# Editing an antibody Fv against a CdiI immunity protein

The target was a CdiI immunity protein domain-containing protein from Micromonosporaceae.

Target sequence: MDLSRLPESMRRNIEERFARPPMETVSRFLGAHFNDAESFEEARSDLERLAQTNIRVHQEALRALEIVIADPPAEPNAIARLVAWDANWGLDDESDAAALGFLREVARMLSAVIEQAPPGAQRWRWE

Starting Fv, numbered sequentially along each chain: VH: QITLKESGPTLVKPTQTLTLTCTFSGFSLSTKGIRVSWIRQPPGKALEWLASIGGSANKVYNPSLKSRLTVTKDTSKNQVVLTMTNMDPVDTATYYCARNEGDLLDYWGQGTLVTVSS VL: DIQMTQSPSSLSTSVGDRVTITCRASQDINKYVAWYQQKPGKAPKLLIYDASSLQSGVASRFSGSGSGTDFTFTISSLQPEDVATYFCQQNLLYRQTFGQGTKLEIK

Predicted starting complex, target first:
């Protein structure tokens, strides 16, 4: 779900439930699942395996990614440095634009993993 | 105490493959933000970053040399291995391994001089 | 690829003198520059990071300044043990690059 399409009060409530800054949530997620991965496909496979029983991490990461992508930090290279150093991920293009492209790809993958998860997998209910 | 030490051949013939091992202690590659980097320095010239590897086997290479480089790890031995193919006399250099803590190269090995000559 | 242009390439000066070395980055690298000291036959030693932060255990006569593209490394009063090559490094992104170095000698 695109957070920018939610009523302002609902969006604020979701953000208040997650006191951690979205950039920190993204950083922790990338460090946990991409820093250790040999490939994007390995990261996806591991996240698919986790999603068999619990998608709360996936949901939290996707929400944080959507916020960061929609309103990236003003500091130049903040996203490029996040991908380079937190994800330890080499892109041919080291620009913020390419790094945001990588984050969009991660968000698309997470969205697909969440959609494919079993109905019984533990999840957040945003209300 | 954090230490790193490079080991491998000191003389390599042109076209041969160089294999260098970095053995380290006092830290773990499993710690987030920790990597080992390979850097070389030709005699009298600037340092050149070659490759980095972190807790996973996820690797980052200098794009100008990527086709010639492979970096791997053996976490049970606290080792990182650099392989560089098709060596040429211009590759004569001191090869270092060093620890990245985030974006900083804070601890370095003593280096090993590799001479590429007939 | 971010190029680091360092000057001067060599410098000969006297004990007690103020030494200034500069680096220019080919693009804006914010504060993400480090300065190293390398003595002959030895590995580099990190002195300054984030342009101006002094690494633990490094003498206070060493300092750094600058942001964006222009950076300066200073030794306030040169000591005999400071004879070495000094170089800058940008670490904005994973493709780390280094200046050519400044060989510092005492007259």
């Amino acid at each position: 779900m695109d957070l920018s399409r939610l009523p302002e009060s609902m969006r604020r409530n979701i953000e208040e439930r997650f006191a951690r800054p979205p950039m920190e949530t993204v950083s922790r997620f990338l460090g946990a699942h991409f820093n250790d991965a040999e490939s994007f496909e390995e990261a996806r496979s591991d996240l698919e395996r986790l999603a068999q029983t619990n998608i709360r991490v996936h949901q939290e990461a996707l929400r944080a990614l959507e916020i960061v992508i929609a309103d990236p930090p003003a500091e130049p290279n903040a996203i490029a440095r996040l991908v380079a150093w937190d994800a330890n991920w080499g892109l041919d293009d080291e620009s913020d634009a390419a790094a945001l492209g990588f984050l969009r790809e991660v968000a698309r993958m997470l969205s697909a993993v969440i959609e494919q998860a079993p109905p019984g997998a533990q999840r957040w209910r945003w209300e | 105490q954090i230490t790193l030490k490079e080991s491998g051949p000191t003389l390599v013939k042109p076209t041969q493959t160089l294999t260098l091992t970095c053995t380290f202690s006092g830290f773990s590659l499993s710690t987030k933000g920790i990597r080992v980097s390979w850097i070389r320095q030709p005699p009298g010239k600037a340092l050149e970053w070659l490759a980095s590897i972190g807790g996973s086997a996820n690797k980052v290479y200098n794009p100008s040399l990527k086709s010639r480089l492979t970096v791997t790890k053996d976490t049970s031995k606290n080792q990182v291995v650099l392989t560089m193919t098709n060596m040429d006399p211009v590759d004569t250099a001191t090869y270092y391994c060093a620890r990245n803590e985030g974006d900083l190269l804070d601890y370095w090995g003593q280096g090993t001089l590799v001479t590429v000559s007939s | 690829d971010i190029q680091m242009t360092q000057s001067p390439s060599s410098l000969s000066t006297s004990v007690g003198d103020r030494v200034t070395i500069t680096c220019r980055a080919s693009q804006d690298i914010n504060k993400y520059v480090a300065w190293y000291q390398q003595k002959p036959g030895k590995a580099p030693k990190l002195l300054i990071y984030d342009a101006s932060s002094l690494q633990s255990g490094v003498a206070s006569r060493f300092s750094g300044s600058g942001s964006g593209t222009d950076f300066t490394f200073t030794i306030s009063s040169l000591q005999p043990e400071d004879v070495a090559t000094y170089f800058c490094q940008q670490n904005l992104l994973y493709r780390q690059t280094f200046g050519q170095g400044t060989k510092l000698e005492i007259k």

Every structure and outcome here came from computational prediction, and none was measured in an assay.

## Trial 1

The variant with valine in place of L:Leu93 and phenylalanine in place of L:Arg95 was predicted to bind about as tightly as its parent, the best design so far, which was retained. (H: and L: mark the binder's heavy and light chains; target residues have no prefix.) Valine kept Glu94 but no longer reached Ala80 or Arg81. Phenylalanine gave up the Glu94 salt bridge and hydrogen bonds to the Leu91 and Asp92 backbones, keeping only a main-chain bond to Glu94. The contacts did not explain why these losses were tolerated.

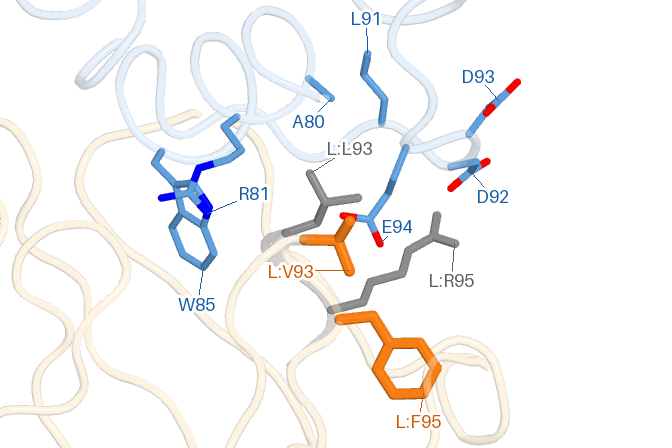
Valine at L:93 and phenylalanine at L:95 near Ala80, Arg81 and Glu94, with old side chains gray, new ones orange and target residues blue. Only one of the repeated predictions is pictured each time, with dashes for its possible hydrogen bonds; only those that persist from model to model count as bonds in the text.

## Trial 2

Introducing serine in place of H:Asp103 and aspartate in place of L:Leu93 sharply lowered predicted binding. In the parent, H:Asp103 paired with Arg81, and L:Leu93 lay against Ala80, Arg81 and Glu94. The variant could not be placed reliably, so a lost salt bridge and repulsion from Glu94 were only plausible causes.

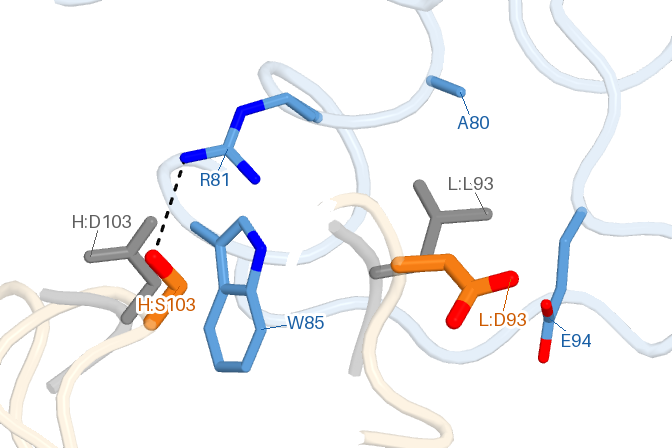
Aspartate at L:93 and serine at H:103, with Arg81, Trp85 and Glu94.

## Trial 3

The modelled consequence of tryptophan in place of H:Ser56, aspartate in place of L:Tyr32 and valine in place of L:Asn91 was greatly weakened binding. The serine had hydrogen-bonded to the Ala37 backbone, while both light-chain residues met Arg81. No trustworthy pose emerged; crowding by the indole or loss of tyrosine packing may have contributed.

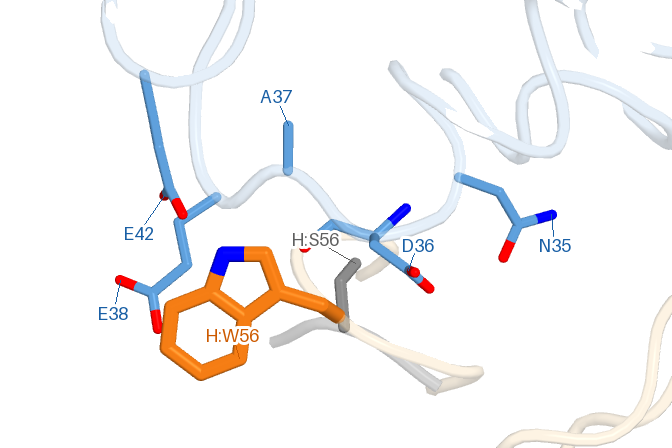
Tryptophan at H:56, laid onto the parent's pose near Asp36, Ala37 and Glu38.

## Trial 4

For predicted binding, tryptophan in place of H:Asn58, aspartate in place of L:Tyr32 and tyrosine in place of L:Leu93 were together very harmful. H:Asn58 had rested on Trp89 and the other two on Arg81, but the new contacts were uncertain. Aspartate at L:32 had now accompanied two large losses, though never alone.

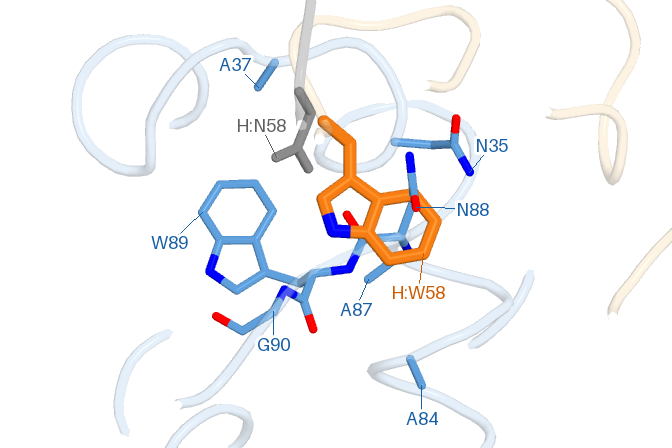
Tryptophan at H:58, superimposed on the parent's pose beside Asn88, Trp89 and Gly90.

## Trial 5

The variant with histidine in place of H:Gly55 and phenylalanine in place of L:Leu93 was predicted to bind less tightly. The glycine had grazed Asn35 and Asp36, and histidine found no steady partner. Phenylalanine exchanged Arg81 for Asn77, while neighbouring L:Tyr94 left Leu91 and Glu94 for Asn88, suggesting that the ring disturbed the seating of CDR-L3.

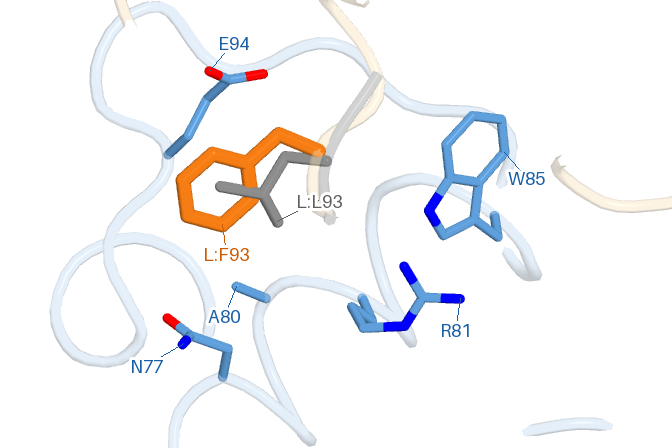
Phenylalanine at L:93, with Asn77, Ala80, Arg81 and Glu94.

## Trial 6

Introducing tyrosine in place of H:Ser56, proline in place of H:Asn58 and leucine in place of L:Arg95 lowered computed binding. The original side chains had supplied a hydrogen bond to Ala37, packing against Trp89 and the Glu94 salt bridge, respectively. Leucine could not replace that charge, but without a dependable pose the cause remained open.

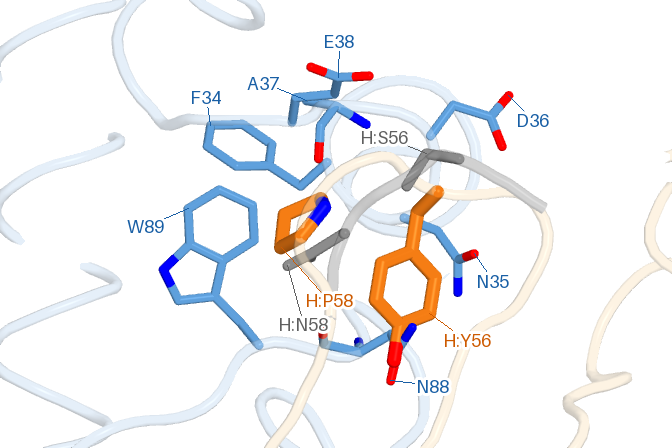
Tyrosine at H:56 and proline at H:58, overlaid on the parent's pose near Ala37 and Trp89.

## Trial 7

Arginine in place of H:Asn58 and aspartate in place of H:Asn100 resulted in much weaker predicted binding. The first asparagine had leaned on Trp89 and the second had brushed Trp85. New charges beside these indoles may have been costly to desolvate, although the modelled complex was too uncertain to tell.

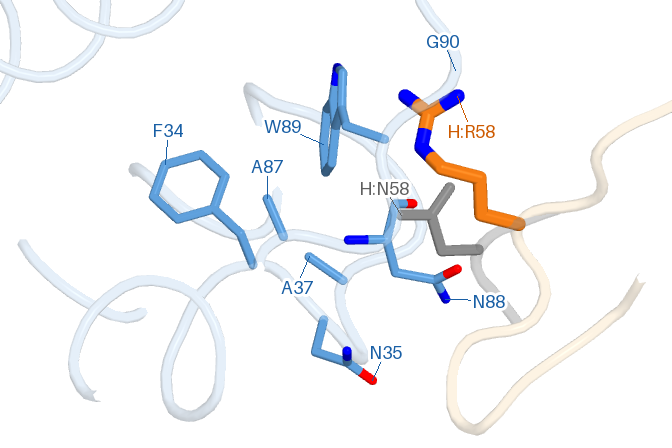
Arginine at H:58, with Asn88, Trp89 and Gly90.

## Trial 8

For modelled binding, proline in place of H:Asp103 and leucine in place of L:Tyr94 were highly beneficial, and this variant became the parent. Proline stayed against Trp85 but surrendered the Arg81 salt bridge. Leucine kept Ala84 and Trp85, let go of Gly90 and Leu91, and hydrogen-bonded to Glu94 through its backbone. Compact nonpolar side chains may have suited the surface around Trp85, though neither edit was tested alone.

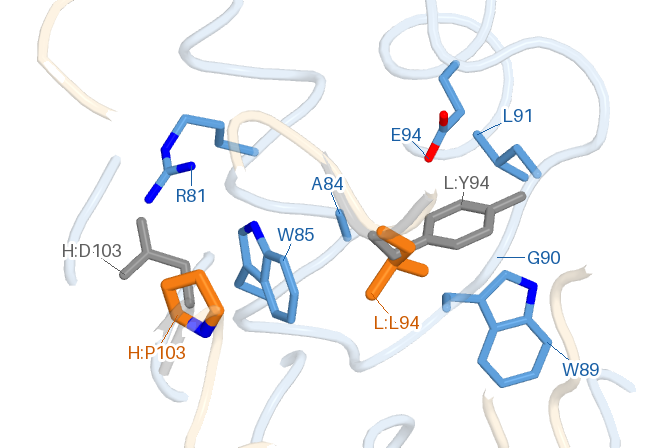
Leucine at L:94 and proline at H:103, with Arg81, Ala84, Trp85 and Glu94.

## Trial 9

The variant with alanine in place of H:Ser56 and serine in place of H:Asn58 was predicted to bind more tightly and was carried forward. H:Ser56 had by now only skimmed the target, whereas alanine made a backbone-to-backbone hydrogen bond with Asn35. Serine at H:58 dropped the Trp89 packing but preserved a bond to the Gly90 backbone. Smaller side chains perhaps let CDR-H2 settle closer.

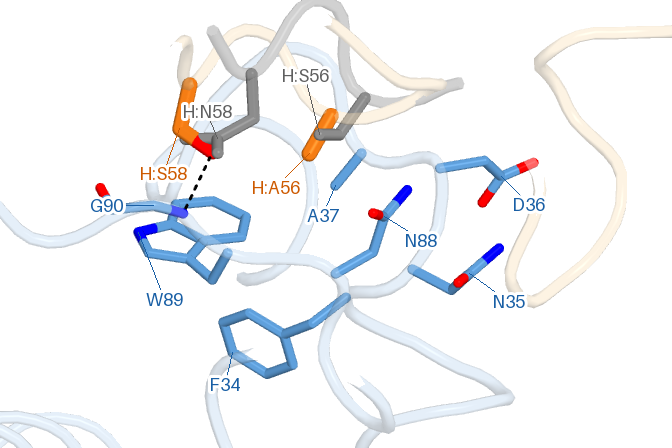
Alanine at H:56 and serine at H:58, with Asn35, Trp89 and Gly90.

## Trial 10

Introducing threonine in place of H:Ser30, glutamate in place of H:Gly102 and leucine in place of L:Val33 reduced predicted binding. H:30 remained marginal, and L:33 had no stable contact either way. Glutamate reached Trp85, which glycine had scarcely touched, but brought its carboxylate near Asp86. That repulsion was a likely cost, alongside lost packing between L:Leu92 and Arg81.

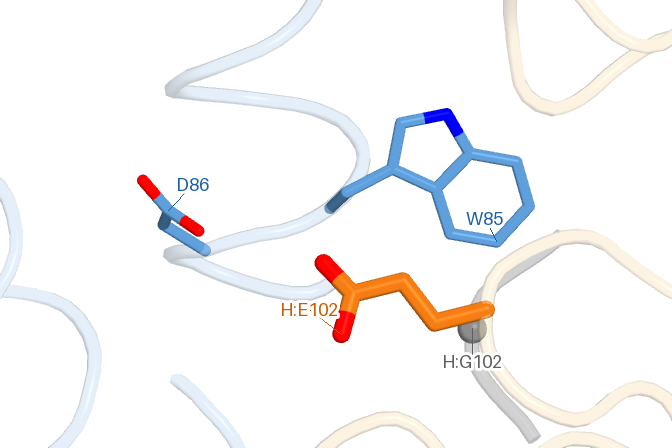
Glutamate at H:102, with Trp85 and Asp86.

## Trial 11

The computed consequence of histidine in place of L:Asn30 and leucine in place of L:Asn91 was severely weakened binding. Histidine switched a hydrogen bond from Glu75 to Asn77, and leucine turned a glancing contact with Arg81 into a main-chain bond. The heavy chain gained Trp89 but lost contacts with Gly31, Asn35 and Gly90, so the whole Fv may have shifted.

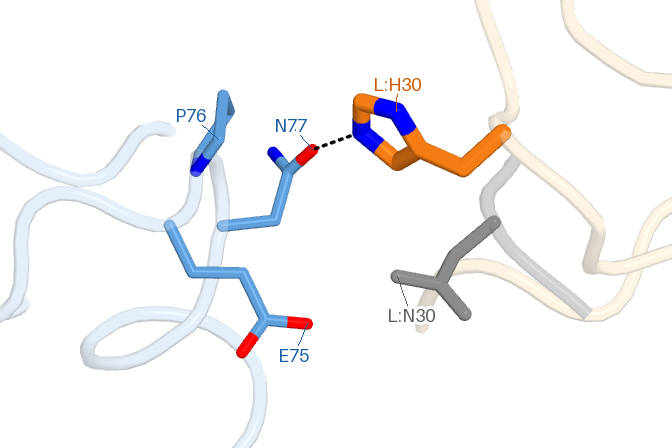
Histidine at L:30, with Glu75, Pro76 and Asn77.

## Trial 12

For predicted binding, phenylalanine in place of L:Leu94 and proline in place of L:Arg95 were very damaging. Phenylalanine touched Trp85 and Glu94 but lost Ala84 and the main-chain bond to Glu94. Arginine had held Leu91 and Glu94; proline, lacking both charge and an amide hydrogen, held nothing steadily. Its rigid ring may also have distorted the loop.

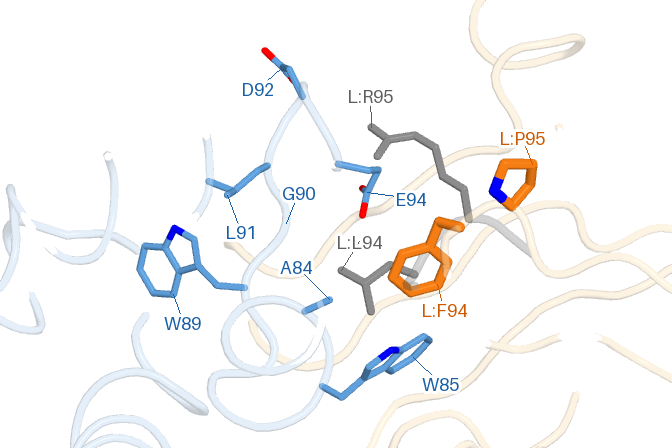
Phenylalanine at L:94 and proline at L:95, with Ala84, Trp85, Leu91 and Glu94.

## Trial 13

The variant with histidine in place of H:Gly55, valine in place of H:Ala56 and aspartate in place of L:Asn30 was modelled as binding less tightly than the parent. Unlike glycine, histidine bonded to the Asn35, Ala37 and Asn88 backbones, and valine traded Asn35 for Glu38. Aspartate replaced a hydrogen bond to Glu75 with a close pair of negative charges, which possibly outweighed the added contacts.

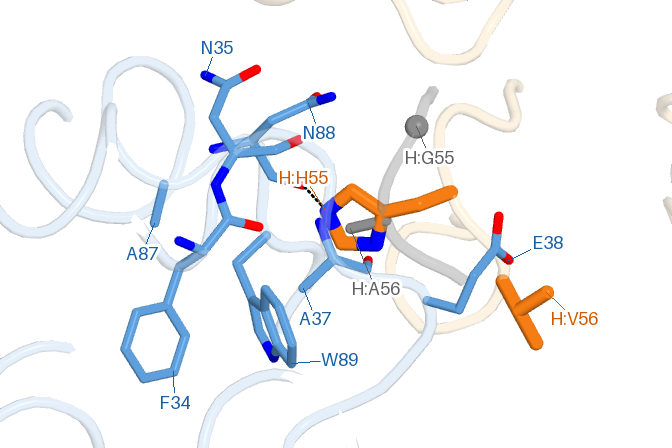
Histidine at H:55 and valine at H:56, with Asn35, Ala37, Glu38 and Asn88.

## Trial 14

Introducing serine in place of H:Ala57, aspartate in place of H:Pro103 and glutamate in place of H:Asp106 raised predicted binding, and all three edits were kept. Where alanine had simply rested on Glu38, serine hydrogen-bonded to its backbone and touched Ser39. Aspartate restored the Arg81 salt bridge while keeping Trp85, and H:106 still had no steady contact. H:Ile34 and H:Arg35 also gained bonds to Asn88. This richer polar network probably helped, and proline at H:103 was evidently dispensable here.

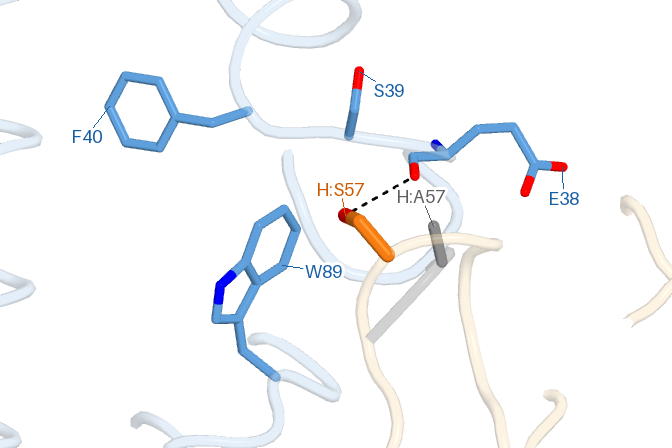
Serine at H:57, with Glu38, Ser39 and Phe40.

## Trial 15

Leucine in place of H:Gly55, arginine in place of H:Ser57 and tyrosine in place of L:Arg95 led to far weaker computed binding. Leucine added packing along Asp36, Ala37 and Glu38, but both H:56 and H:57 lost their bonds to the Glu38 backbone. Tyrosine forfeited the Glu94 salt bridge and the Leu91 bond. Because an aromatic at L:95 had been tolerated in trial 1, albeit in another parent, bulk in CDR-H2 seemed the likelier cause.

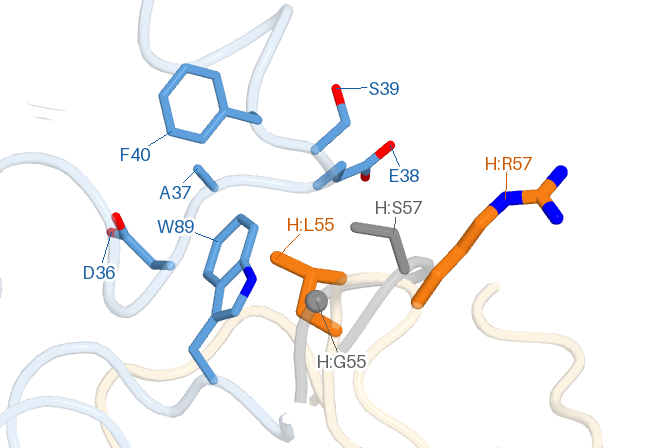
Arginine at H:57 and leucine at H:55, with Asp36, Ala37, Glu38 and Ser39.

## The best design

The trial 14 variant was best overall and was predicted to bind far more tightly than the start. It carried H:Ala56, H:Ser57, H:Ser58, H:Glu106 and L:Leu94, with H:103 back to its original aspartate.

Final sequence: VH: QITLKESGPTLVKPTQTLTLTCTFSGFSLSTKGIRVSWIRQPPGKALEWLASIGGASSKVYNPSLKSRLTVTKDTSKNQVVLTMTNMDPVDTATYYCARNEGDLLEYWGQGTLVTVSS VL: DIQMTQSPSSLSTSVGDRVTITCRASQDINKYVAWYQQKPGKAPKLLIYDASSLQSGVASRFSGSGSGTDFTFTISSLQPEDVATYFCQQNLLLRQTFGQGTKLEIK

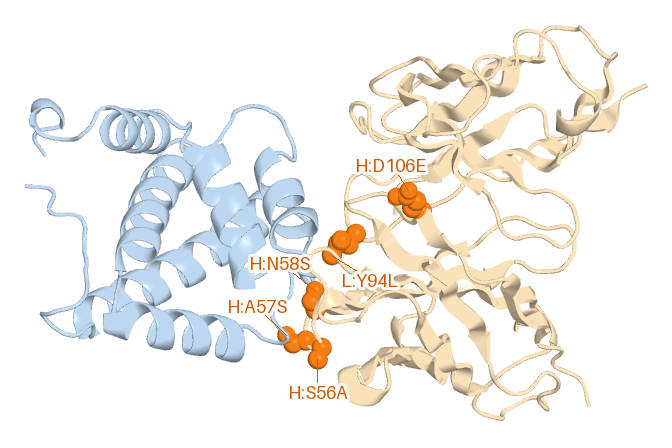
The final complex, with the target pale blue, the binder pale orange and side chains that differ from the start as orange spheres.

## What this target wants from a binder

Along the target helix bearing Arg81, Ala84 and Trp85, the predictions favored leucines at L:92, L:93 and L:94, with L:Tyr32 against Arg81. Along the loops around Glu38 and Asn88, they favored small residues from H:55 to H:58, apparently leaving room for backbone hydrogen bonds.

Complementary polar groups completed the best model: H:Lys32 with Asp36, H:Lys73 with Glu38, H:Arg35 with Asn88, L:Asn30 with Glu75, H:Asp103 with Arg81 and L:Arg95 with Glu94. The last two pairs could each be lost in some combinations without a net predicted penalty.

Since edits always came in groups, single-position preferences remained inferences. With that limit, the predictions argued against bulk in CDR-H2, acidic side chains beside Glu75, Asp86 or Glu94, branched hydrophobic residues at L:91, aspartate at L:32 and proline at L:95.